The target is the MaoC-like domain-containing protein from Alphaproteobacteria, and the binder is a minibinder.

Target sequence: MGKDLFLDDLVVGQTWHGGPIEMREADIIRFAQEFDPQPMHVDKAEAASGRFGGIIASGWHVAAALMRDFVDKAPFGQTPLLGLKVDDLQWRKAVRPGDVLSVTREIVEIAPSRSKPDRGTISMRITAANQDGDVVMSFLNLIQLPKRRPVPAPIAEAAAAHPPSGS

Starting binder sequence: GLTPDQERRFQAVVARLRRVERVILERNPGMSDEDRARLFGDHDQFLEKKRRRIEREDDDAAR

Predicted starting complex, target first:
């Protein structure tokens, strides 16, 4: 661990396993009090009598916990990453106090930039599951990252790559 | 050392983590030895941190 990974080091189907992420009740309530103070996320008594029978985590808290796990694991090392897009976000199952989440991050697409030869994008399927294997959240994350230092073109090819200024 | 109550709480977390491990291995039978070692290393570190947190939280509460 600790090696930097760049675009040209990656392959479609490459997978990282993340977690474990413990969803503690105190953290669930604290996050929701600040960012998503619906009663089912903050009020134990009201949540107990409601649809879910108890406190559940805000879906946004689960997303933030997945991001924290990614930062802590640093699967690409120190390579600078730029998140561009989140697609197909699904909150599929309630997350309860004490749940321990696992994460799978899989590269499903790699697209070198046609206009910027030093970089490209990957699309990653992120899936979080609880201790019973139930998927609680899933999304696609489009991330831009650089290529490892490109090999310089030969002198003749480099000269052809600098056409006369003429617009 | 953990007290008996702290040990019970810790072992409940361990049991949940073993279920997580079982599911991961069942769903990824082709997982490489390197990836398997990384997974279990992460889990060991998590358990070490959790044990210390359980001990620290009760010490803070006793203050």
């Amino acid at each position: 661990m600790g090696k930097d990974l760049f675009l040209d080091d990656l392959v479609v189907g490459q997978t990282w396993h993340g977690g474990p992420i413990e969803m503690r009740e105190a953290d669930i309530i604290r996050f929701a009090q600040e960012f998503d103070p619906q009663p089912m996320h903050v009020d134990k008594a009201e949540a107990a009598s409601g649809r879910f029978g108890g406190i559940i985590a805000s879906g946004w808290h689960v997303a933030a916990a997945l991001m924290r796990d990614f930062v802590d694991k640093a699967p690409f090392g120190q390579t600078p990453l730029l998140g561009l897009k989140v697609d197909d976000l699904q909150w599929r199952k309630a997350v309860r106090p004490g749940d321990v989440l696992s994460v799978t991050r899989e590269i499903v697409e790699i697209a070198p930039s046609r206009s910027k030869p030093d970089r490209g994008t990957i699309s990653m399927r992120i899936t979080a599951a609880n201790q019973d294997g139930d998927v609680v959240m899933s999304f696609l994350n489009l991330i831009q990252l650089p290529k490892r230092r490109p090999v310089p073109a030969p002198i003749a090819e480099a000269a052809a790559a600098h056409p006369p200024s003429g617009s | 050392g953990l007290t008996p109550d702290q040990e019970r709480r810790f072992q409940a977390v361990v049991a949940r983590l073993r279920r997580v491990e079982r599911v991961i291995l069942e769903r990824n039978p082709g997982m490489s030895d390197e990836d398997r070692a990384r997974l279990f290393g992460d889990h060991d570190q998590f358990l070490e941190k959790k044990r210390r947190r359980i001990e620290r939280e009760d010490d803070d509460a006793a203050r």

No measured binding data stand behind this account: the structures and the effects of all substitutions are computed predictions.

## Mutant 1: Arg19 to Lys

The first mutant carried a single substitution, Arg19 to Lys in the first helix, and was predicted to bind better than the starting design. Arg19 lay against Gln131 of the target and formed a salt bridge with Asp132, and Lys19 kept both contacts. The positive charge facing Asp132 was therefore preserved, but the contacts did not show why lysine should be the better of the two. Lys19 was carried into the working design.

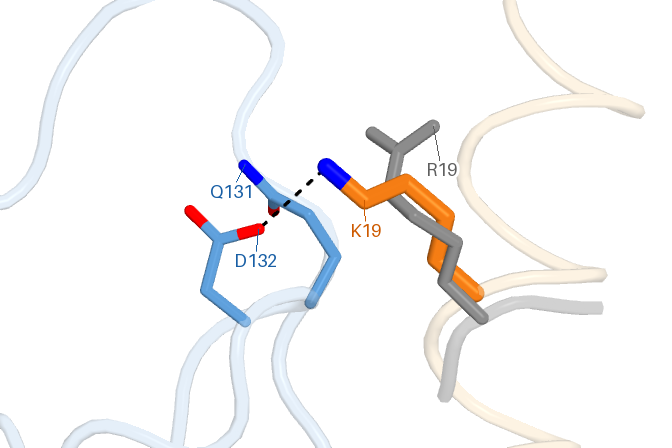
Close-up of Arg19 to Lys, with the old side chain in gray, the new one in orange and target residues Gln131 and Asp132 in blue. The close-ups each come from a single predicted structure, whose polar contacts are dashed; the text goes by what most predictions agree on, which may be fewer bonds.

## Mutant 2: Val13 to Leu, Glu48 to Val

This mutant combined Val13 to Leu in the first helix with Glu48 to Val in the second. It was favored by the calculation over the working design, and both substitutions were kept. Val13 had made only marginal contact with the target's Glu22, whereas the larger Leu13 rested against it. Position 48 had no steady target contact before or after, and Asp42 lost its contact with the target's Lys73. The two changes were not separated, and these contacts alone did not account for the gain.

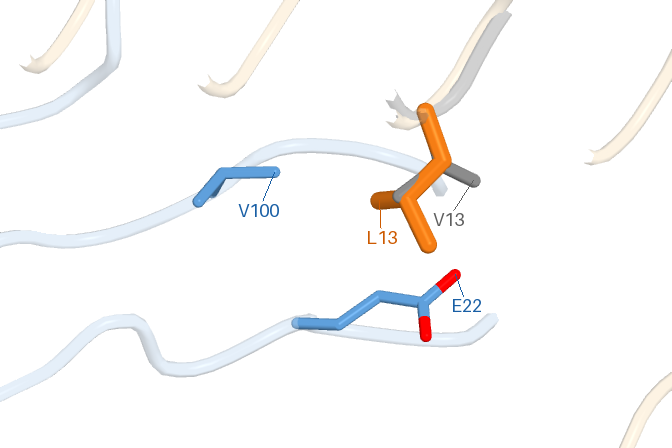
Close-up of Val13 to Leu, with target residues Glu22 and Val100.

## Mutant 3: Leu13 to Tyr, Lys19 to Asn, Ile24 to Glu, Phe46 to Trp

Four substitutions were made together: Leu13 to Tyr, Lys19 to Asn and Ile24 to Glu in the first helix, and Phe46 to Trp in the second. The modelled interaction became far weaker, and the working design stayed unchanged. In that design, Leu13 touched Glu22, Lys19 paired with Asp132, Ile24 lay on Ser102, and Phe46 covered Pro20 and Glu22. The mutant's placement on the target was too uncertain for its new contacts to be read. Loss of the positive charge opposite Asp132 may have contributed, but the fault could not be assigned to any one change.

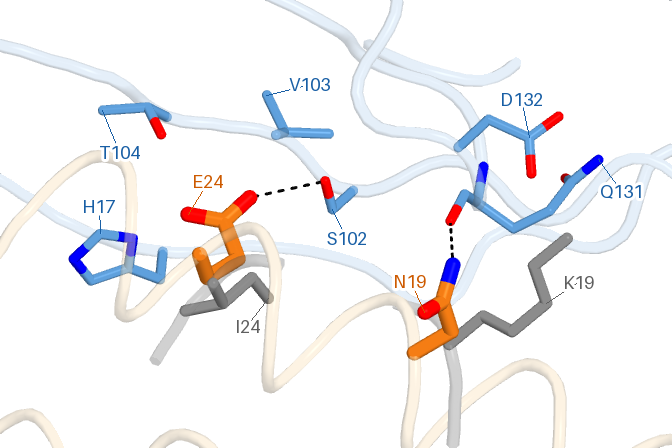
Close-up of Ile24 to Glu and Lys19 to Asn, with target residues His17, Ser102, Val103, Thr104, Gln131 and Asp132.

## Mutant 4: Lys19 to Phe, Arg27 to Met, Lys50 to Asp

Here Lys19 to Phe and Arg27 to Met in the first helix were joined by Lys50 to Asp in the second. Predicted affinity was far lower, and none of the three was retained. The working design had used Lys19 against Asp132, Arg27 for a hydrogen bond to the backbone of Gly133, and Lys50 for a salt bridge with Glu22. Again no reliable placement emerged. All three substitutions removed a positive charge, and Asp50 would have put a negative one near Glu22, a plausible but unisolated cause.

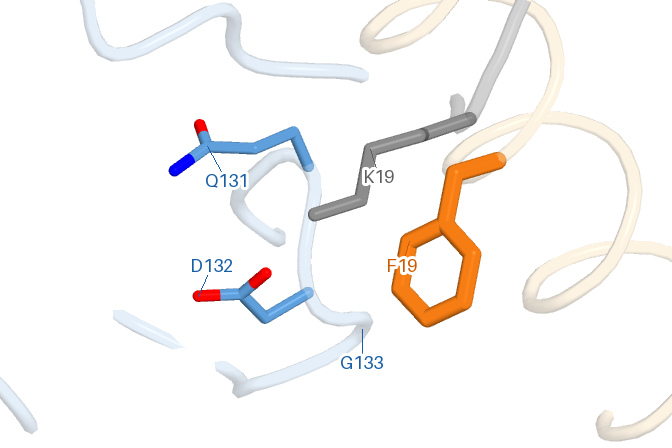
Close-up of Lys19 to Phe, with target residues Gln131, Asp132 and Gly133.

## Mutant 5: Val20 to Ala, Ile24 to His

Two neighbors on the first helix were changed, Val20 to Ala and Ile24 to His. The calculation placed this mutant level with the working design, which was left as it was. Ala20 still touched Val100 and Gln131, while His24 stayed on Ser102 and added a hydrogen bond to the target's His17. Asn28 and Asp42 gained contacts with His17 and Lys73, but Arg16, Val23 and Lys50 lost theirs with Val100, Gly133 and Glu22. The polar histidine may have offset the smaller alanine.

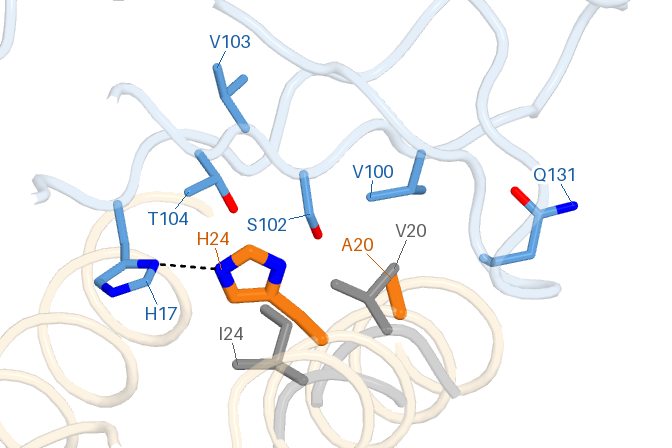
Close-up of Val20 to Ala and Ile24 to His, with target residues His17, Val100, Ser102, Val103, Thr104 and Gln131.

## Mutant 6: Val20 to Ala

Val20 to Ala was then tested alone, with Ile24 in place. It was predicted to bind worse, so Val20 remained in the working design. Ala20 kept its contact with Gln131 but no longer reached Val100. Around it, Arg16 also left Val100, Lys19 lost its packing on Gln131, and Val23 moved from Gly133 to Asp132. The likely reason is that the smaller side chain covered less of the nonpolar surface. Since the previous mutant differed only by His24, that histidine appeared to compensate for the loss.

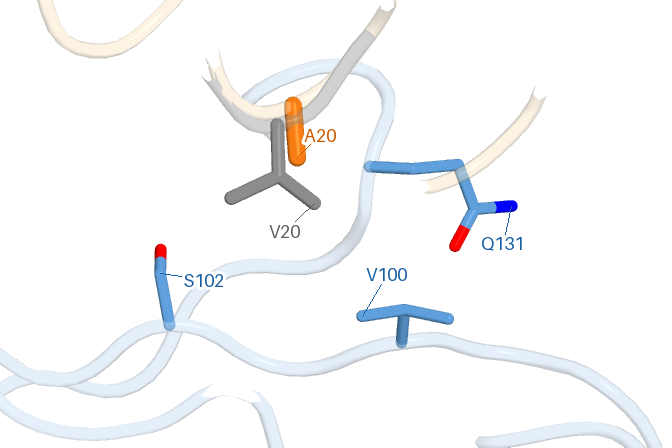
Close-up of Val20 to Ala, with target residues Val100, Ser102 and Gln131.

## Mutant 7: Val20 to Ala, Glu21 to Leu, Ile24 to His, Gly41 to Ala

The pair Ala20 and His24 returned, now with Glu21 to Leu in the first helix and Gly41 to Ala in the second. The modelled interaction got stronger, and all four substitutions entered the working design. Ala20 touched Val100 and Gln131, and His24 again bonded to His17 and lay on Ser102. Leu17 gained contact with Val100, while Asn28 and Asp35 gained contact with His17. Arg16, Val23 and Lys50 gave up the same contacts as in mutant 5. The advance over that mutant came with Leu21 and Ala41 together, yet neither had a steady target contact, so the interface left it unexplained.

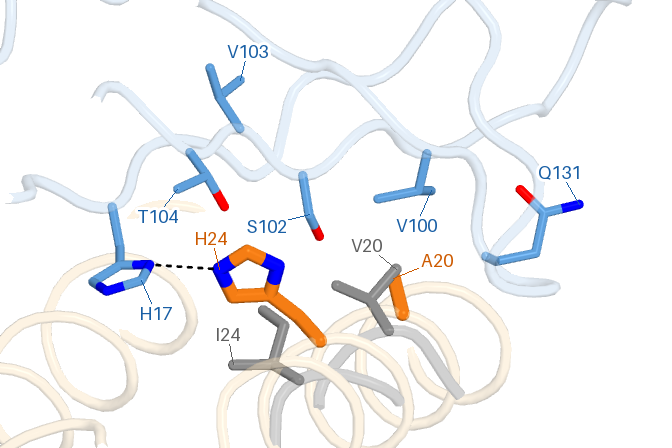
Close-up of Val20 to Ala and Ile24 to His in the four-substitution mutant, with target residues His17, Val100, Ser102, Val103, Thr104 and Gln131.

## Mutant 8: Arg27 to Met

Near the end of the first helix, Arg27 was replaced by Met. Predicted affinity was essentially unchanged, and Arg27 was retained. In the working design of this stage, Arg27 only grazed Ala129, Gly133 and Val135; Met27 settled against Ala129. Elsewhere, Arg16 formed a salt bridge with Glu22, and Glu57 formed one with Arg24. A nonpolar side chain meeting alanine was a reasonable substitute for the arginine's slight contacts, which suggests that a charge was not essential here.

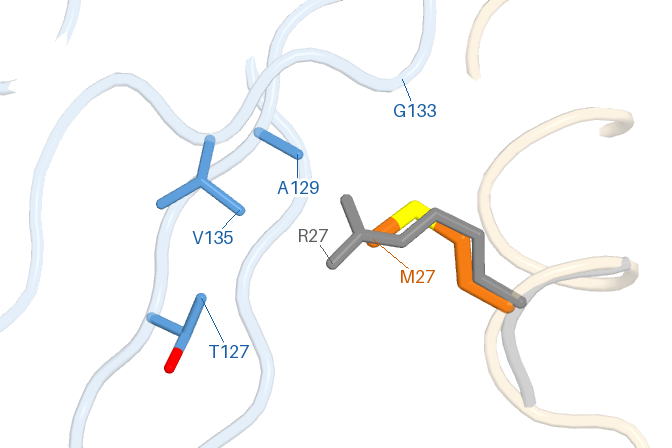
Close-up of Arg27 to Met, with target residues Thr127, Ala129, Gly133 and Val135.

## Mutant 9: Met31 to Leu, His43 to Leu

Met31 to Leu, in the loop between the helices, was paired with His43 to Leu in the second helix. The mutant was strongly disfavored by the calculation, and the working design kept Met31 and His43. Met31 had rested on the target's His17, and His43 on Pro20. No dependable placement was obtained for the mutant, so the fate of these contacts was unknown. Leucine lacks the aromatic ring and polarity of histidine, which may have mattered at Pro20, but the two changes were never separated.

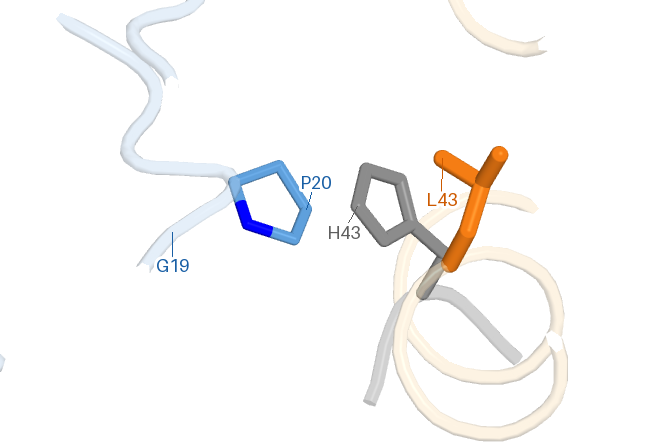
Close-up of His43 to Leu, with target residues Gly19 and Pro20.

## Mutant 10: Leu13 to Val, Leu17 to Val, Asp60 to Glu

Two leucines of the first helix were shortened, Leu13 to Val and Leu17 to Val, and Asp60 became Glu in the second helix. This mutant was predicted to bind better and became the working design. Val17 held the contacts of Leu17 with Pro20 and Val100, whereas Val13 fell back to a marginal touch on Glu22. Glu60 had no steady target contact. Arg53 gained contact with Arg24, and Glu57 formed a salt bridge with that same arginine. This attraction of opposite charges may have helped, although no single substitution could be credited. Position 13 had now returned to its original valine without a penalty in the combined result.

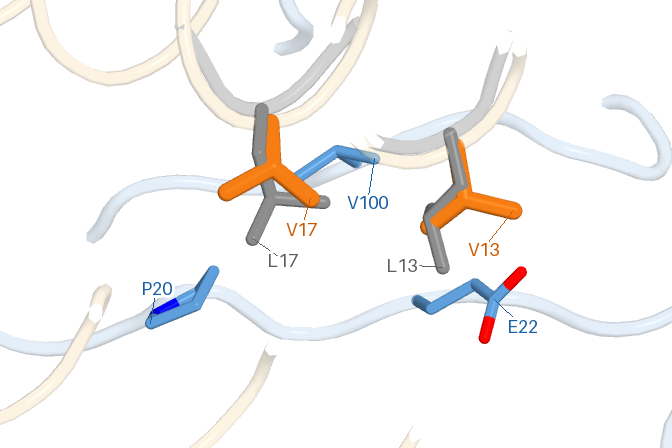
Close-up of Leu17 to Val and Leu13 to Val, with target residues Pro20, Glu22 and Val100.

## Mutant 11: Asp44 to Glu, Gln45 to Arg, Arg51 to Lys

Three positions in the second helix were changed: Asp44 to Glu, Gln45 to Arg and Arg51 to Lys. The calculation found no real difference from the working design, which was not altered. None of the three residues had a steady contact with the target, before or after. Two of the substitutions also preserved charge. The flat outcome was what one would expect of side chains lying away from the interface.

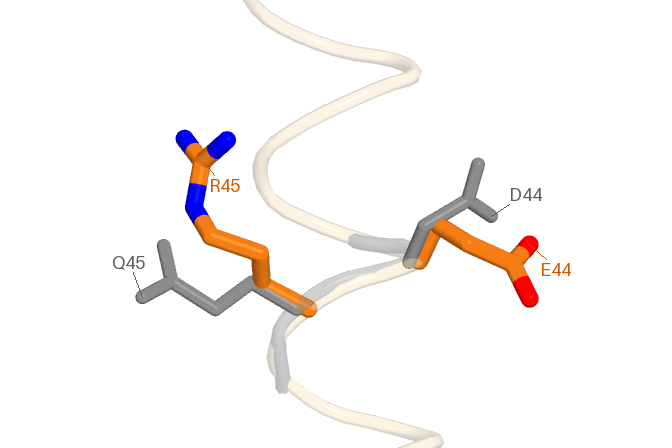
Close-up of Asp44 to Glu and Gln45 to Arg, with no target residue close enough to be drawn.

## Mutant 12: Arg27 to Lys, Asp33 to Glu, Arg51 to Lys

Arg27 to Lys in the first helix was combined with Asp33 to Glu and Arg51 to Lys in the second. Predicted affinity again held steady, and the working design stood. Arg27 had formed a hydrogen bond to the backbone of Gly133; Lys27 formed one too and also lay against that glycine. Positions 33 and 51 had no steady target contact in either version. Each substitution conserved charge, which probably explains why so little changed.

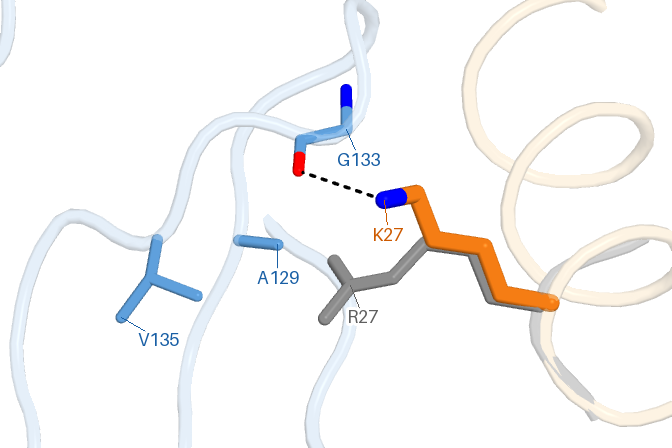
Close-up of Arg27 to Lys, with target residues Ala129, Gly133 and Val135.

## Mutant 13: Gln45 to Arg, Lys50 to Leu, Asp59 to Glu

All three substitutions lay in the second helix: Gln45 to Arg, Lys50 to Leu and Asp59 to Glu. The mutant was predicted to bind about as well as the working design and did not replace it. Lys50 had paired with Glu22 while sitting near the like-charged Arg24. Leu50 only brushed Glu22, but the binder's Arg53 formed a salt bridge with it instead. That new pairing may have covered for the lost lysine. Positions 45 and 59 made no steady target contact.

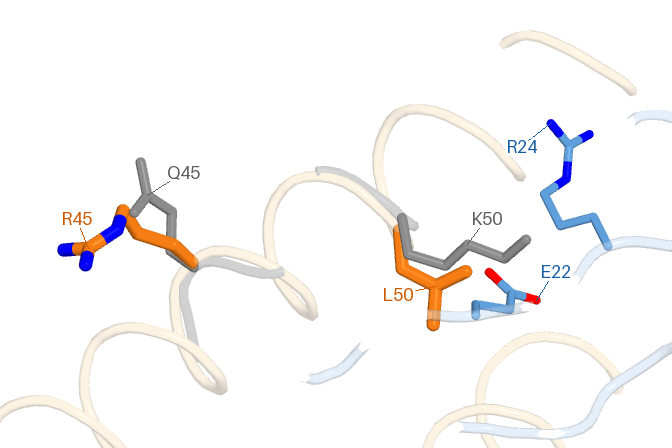
Close-up of Lys50 to Leu and Gln45 to Arg, with target residues Glu22 and Arg24.

## Mutant 14: His24 to Gln, Met31 to Lys, Asp35 to Asn, Lys50 to Arg

This mutant joined His24 to Gln in the first helix, Met31 to Lys in the loop, and Asp35 to Asn and Lys50 to Arg in the second helix. It was predicted to bind worse, and the working design was kept. Gln24 stayed on Ser102 but exchanged the bond to His17 for hydrogen bonds to the backbone of Gly18 and Val103. Lys31 left His17 and bonded to Thr15. Asn35 still grazed Thr15 and His17, and Arg50 preserved the salt bridge with Glu22. Val13, Ala20 and Val23 even gained contacts. Reduced contact with His17 was a possible cause, but the changes were not isolated.

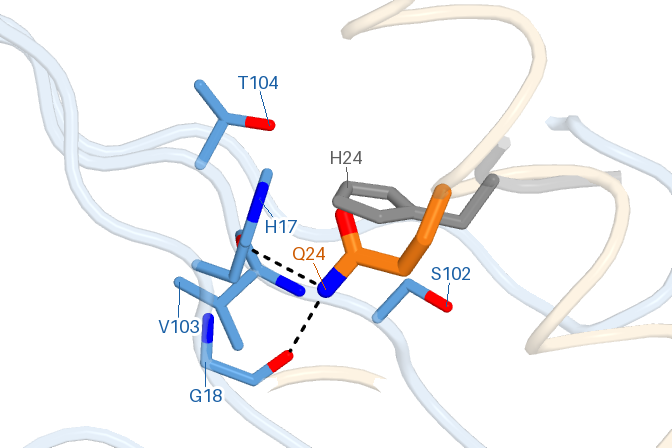
Close-up of His24 to Gln, with target residues His17, Gly18, Ser102, Val103 and Thr104.

## Mutant 15: Arg18 to Leu

A lone substitution, Arg18 to Leu, was made in the first helix. The modelled interaction became weaker, and Arg18 was kept. Arg18 had no steady contact with the target, but Leu18 touched Pro20, Val100, Leu101, Ser102 and Gln131 in a binder that had settled differently on the surface. The nonpolar leucine probably favored burial, and so a placement that suited the rest of the binder less well. More contact at one position did not mean stronger predicted binding overall.

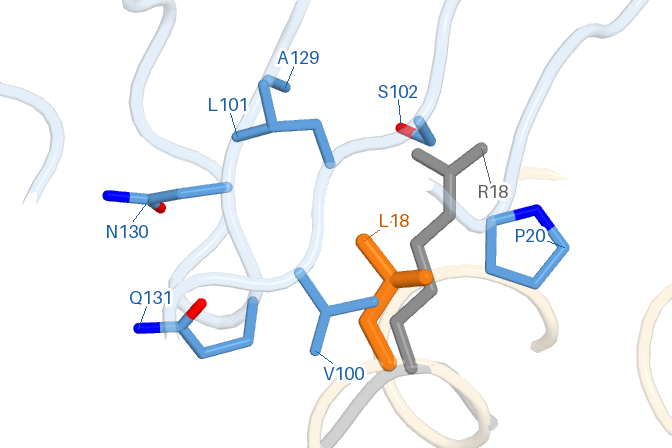
Close-up of Arg18 to Leu, with the old binder laid onto the new pose and target residues Pro20, Val100, Leu101, Ser102, Ala129, Asn130 and Gln131.

## Mutant 16: Lys19 to Trp, Ala20 to Lys, Asp35 to Gln

Lys19 to Trp and Ala20 to Lys, side by side in the first helix, were combined with Asp35 to Gln in the second. Predicted affinity was much lower, and the working design was unchanged. Lys19 had paired with Asp132, Ala20 had nestled against Val100 and Gln131, and Asp35 had barely met Thr15 and His17. The mutant's placement could not be trusted. A charged lysine was a poor match for the nonpolar Val100, and tryptophan gave up the charge facing Asp132; either could have contributed.

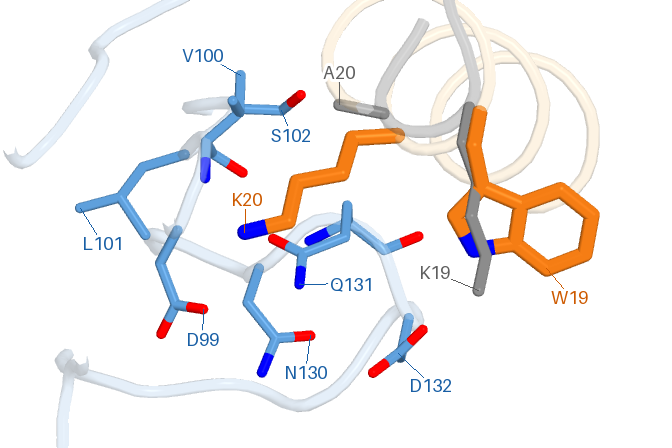
Close-up of Ala20 to Lys and Lys19 to Trp, with the mutant laid onto the earlier design's pose and target residues Asp99, Val100, Leu101, Ser102, Asn130, Gln131 and Asp132.

## Mutant 17: Asp42 to Thr, His43 to Leu, Phe46 to Tyr

Three contact residues of the second helix were replaced: Asp42 to Thr, His43 to Leu and Phe46 to Tyr. The calculation disfavored the mutant by a wide margin, and all three original residues were kept. Asp42 had touched Lys73, His43 had covered Pro20, and Phe46 had lain on Pro20 and Glu22. In a different placement, Thr42 bonded to Glu22 and touched Gly98, Leu43 met Val100 and Gln131, and Tyr46 bonded to Asp132 and rested on it and Gln131. These new contacts evidently did not make up for the old arrangement, though the share of each substitution was unknown.

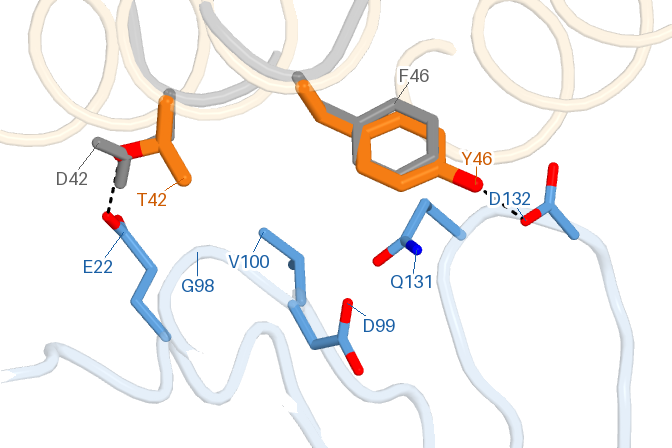
Close-up of Asp42 to Thr and Phe46 to Tyr, with the old binder laid onto the new pose and target residues Glu22, Gly98, Asp99, Val100, Gln131 and Asp132.

## Mutant 18: Arg16 to Val

Arg16 to Val was a single substitution in the first helix. It was predicted to bind about as well as the working design, so Arg16 stayed. Arg16 had formed a hydrogen bond to the backbone of Gly98 and lain against that residue. Val16 turned instead to Val100 and Gln131, while Leu39 lost its contact with His17. Nonpolar contact with Val100 probably balanced the lost hydrogen bond.

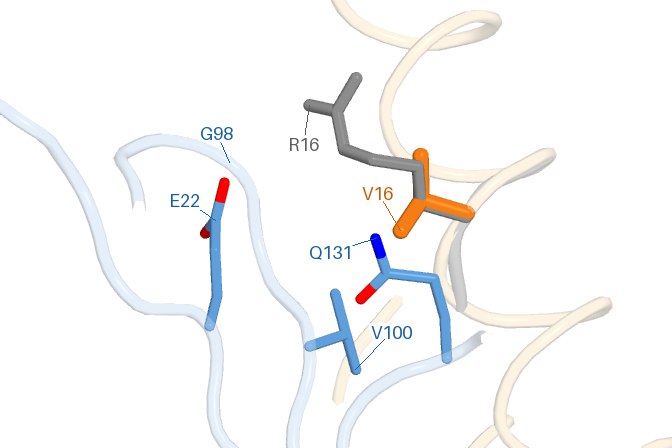
Close-up of Arg16 to Val, with target residues Glu22, Gly98, Val100 and Gln131.

## The final design

The best design overall was mutant 10, predicted to bind far better than the starting design. It differed from the start by Val17, Lys19, Ala20, Leu21, His24, Ala41, Val48 and Glu60.

Final binder sequence: GLTPDQERRFQAVVARVRKALRVHLERNPGMSDEDRARLFADHDQFLVKKRRRIEREDDEAAR

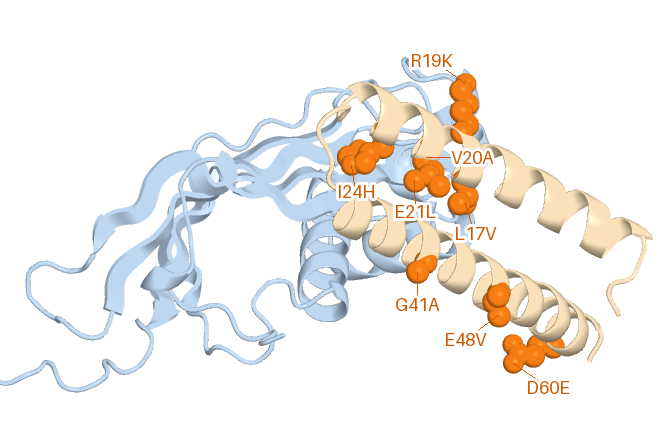
The whole final complex, with the target in pale blue, the binder in pale orange and the side chains that differ from the start as orange spheres.

## What this target wants from a binder

The predictions favored a positive side chain at position 19, facing the target's Asp132. Lysine was preferred to arginine, and every mutant with an uncharged residue there fared far worse, though always alongside other changes. At position 17, a nonpolar residue suited Pro20 and Val100. Position 20 also faced Val100: alanine alone was a loss from valine, but was tolerated once His24 supplied a polar contact to His17.

On the second helix, the predictions favored keeping His43 and Phe46 over Pro20, with Asp42 near Lys73. Replacements there appeared only in combinations that fared far worse, so their separate weights remained unknown. Around Glu22 and Arg24, complementary charge was the sensible choice: Lys50 or Arg53 could pair with Glu22, and Glu57 with Arg24. Lys50 was not strictly required, since a mutant with Leu50 held level.

Positions 16 and 27 were tolerant, as valine at 16 and methionine or lysine at 27 brought no clear change. Substitutions at 33, 44, 45, 51 and 59, away from the target, likewise had little effect in the combinations tried. Leu21 and Ala41 accompanied a gain without touching the target, so lack of contact did not always mean lack of effect.

The predictions advised against a nonpolar residue at position 18, where leucine shifted the whole binder, and gave reason for caution about losing the positive charge at 19 or replacing several contact residues at once.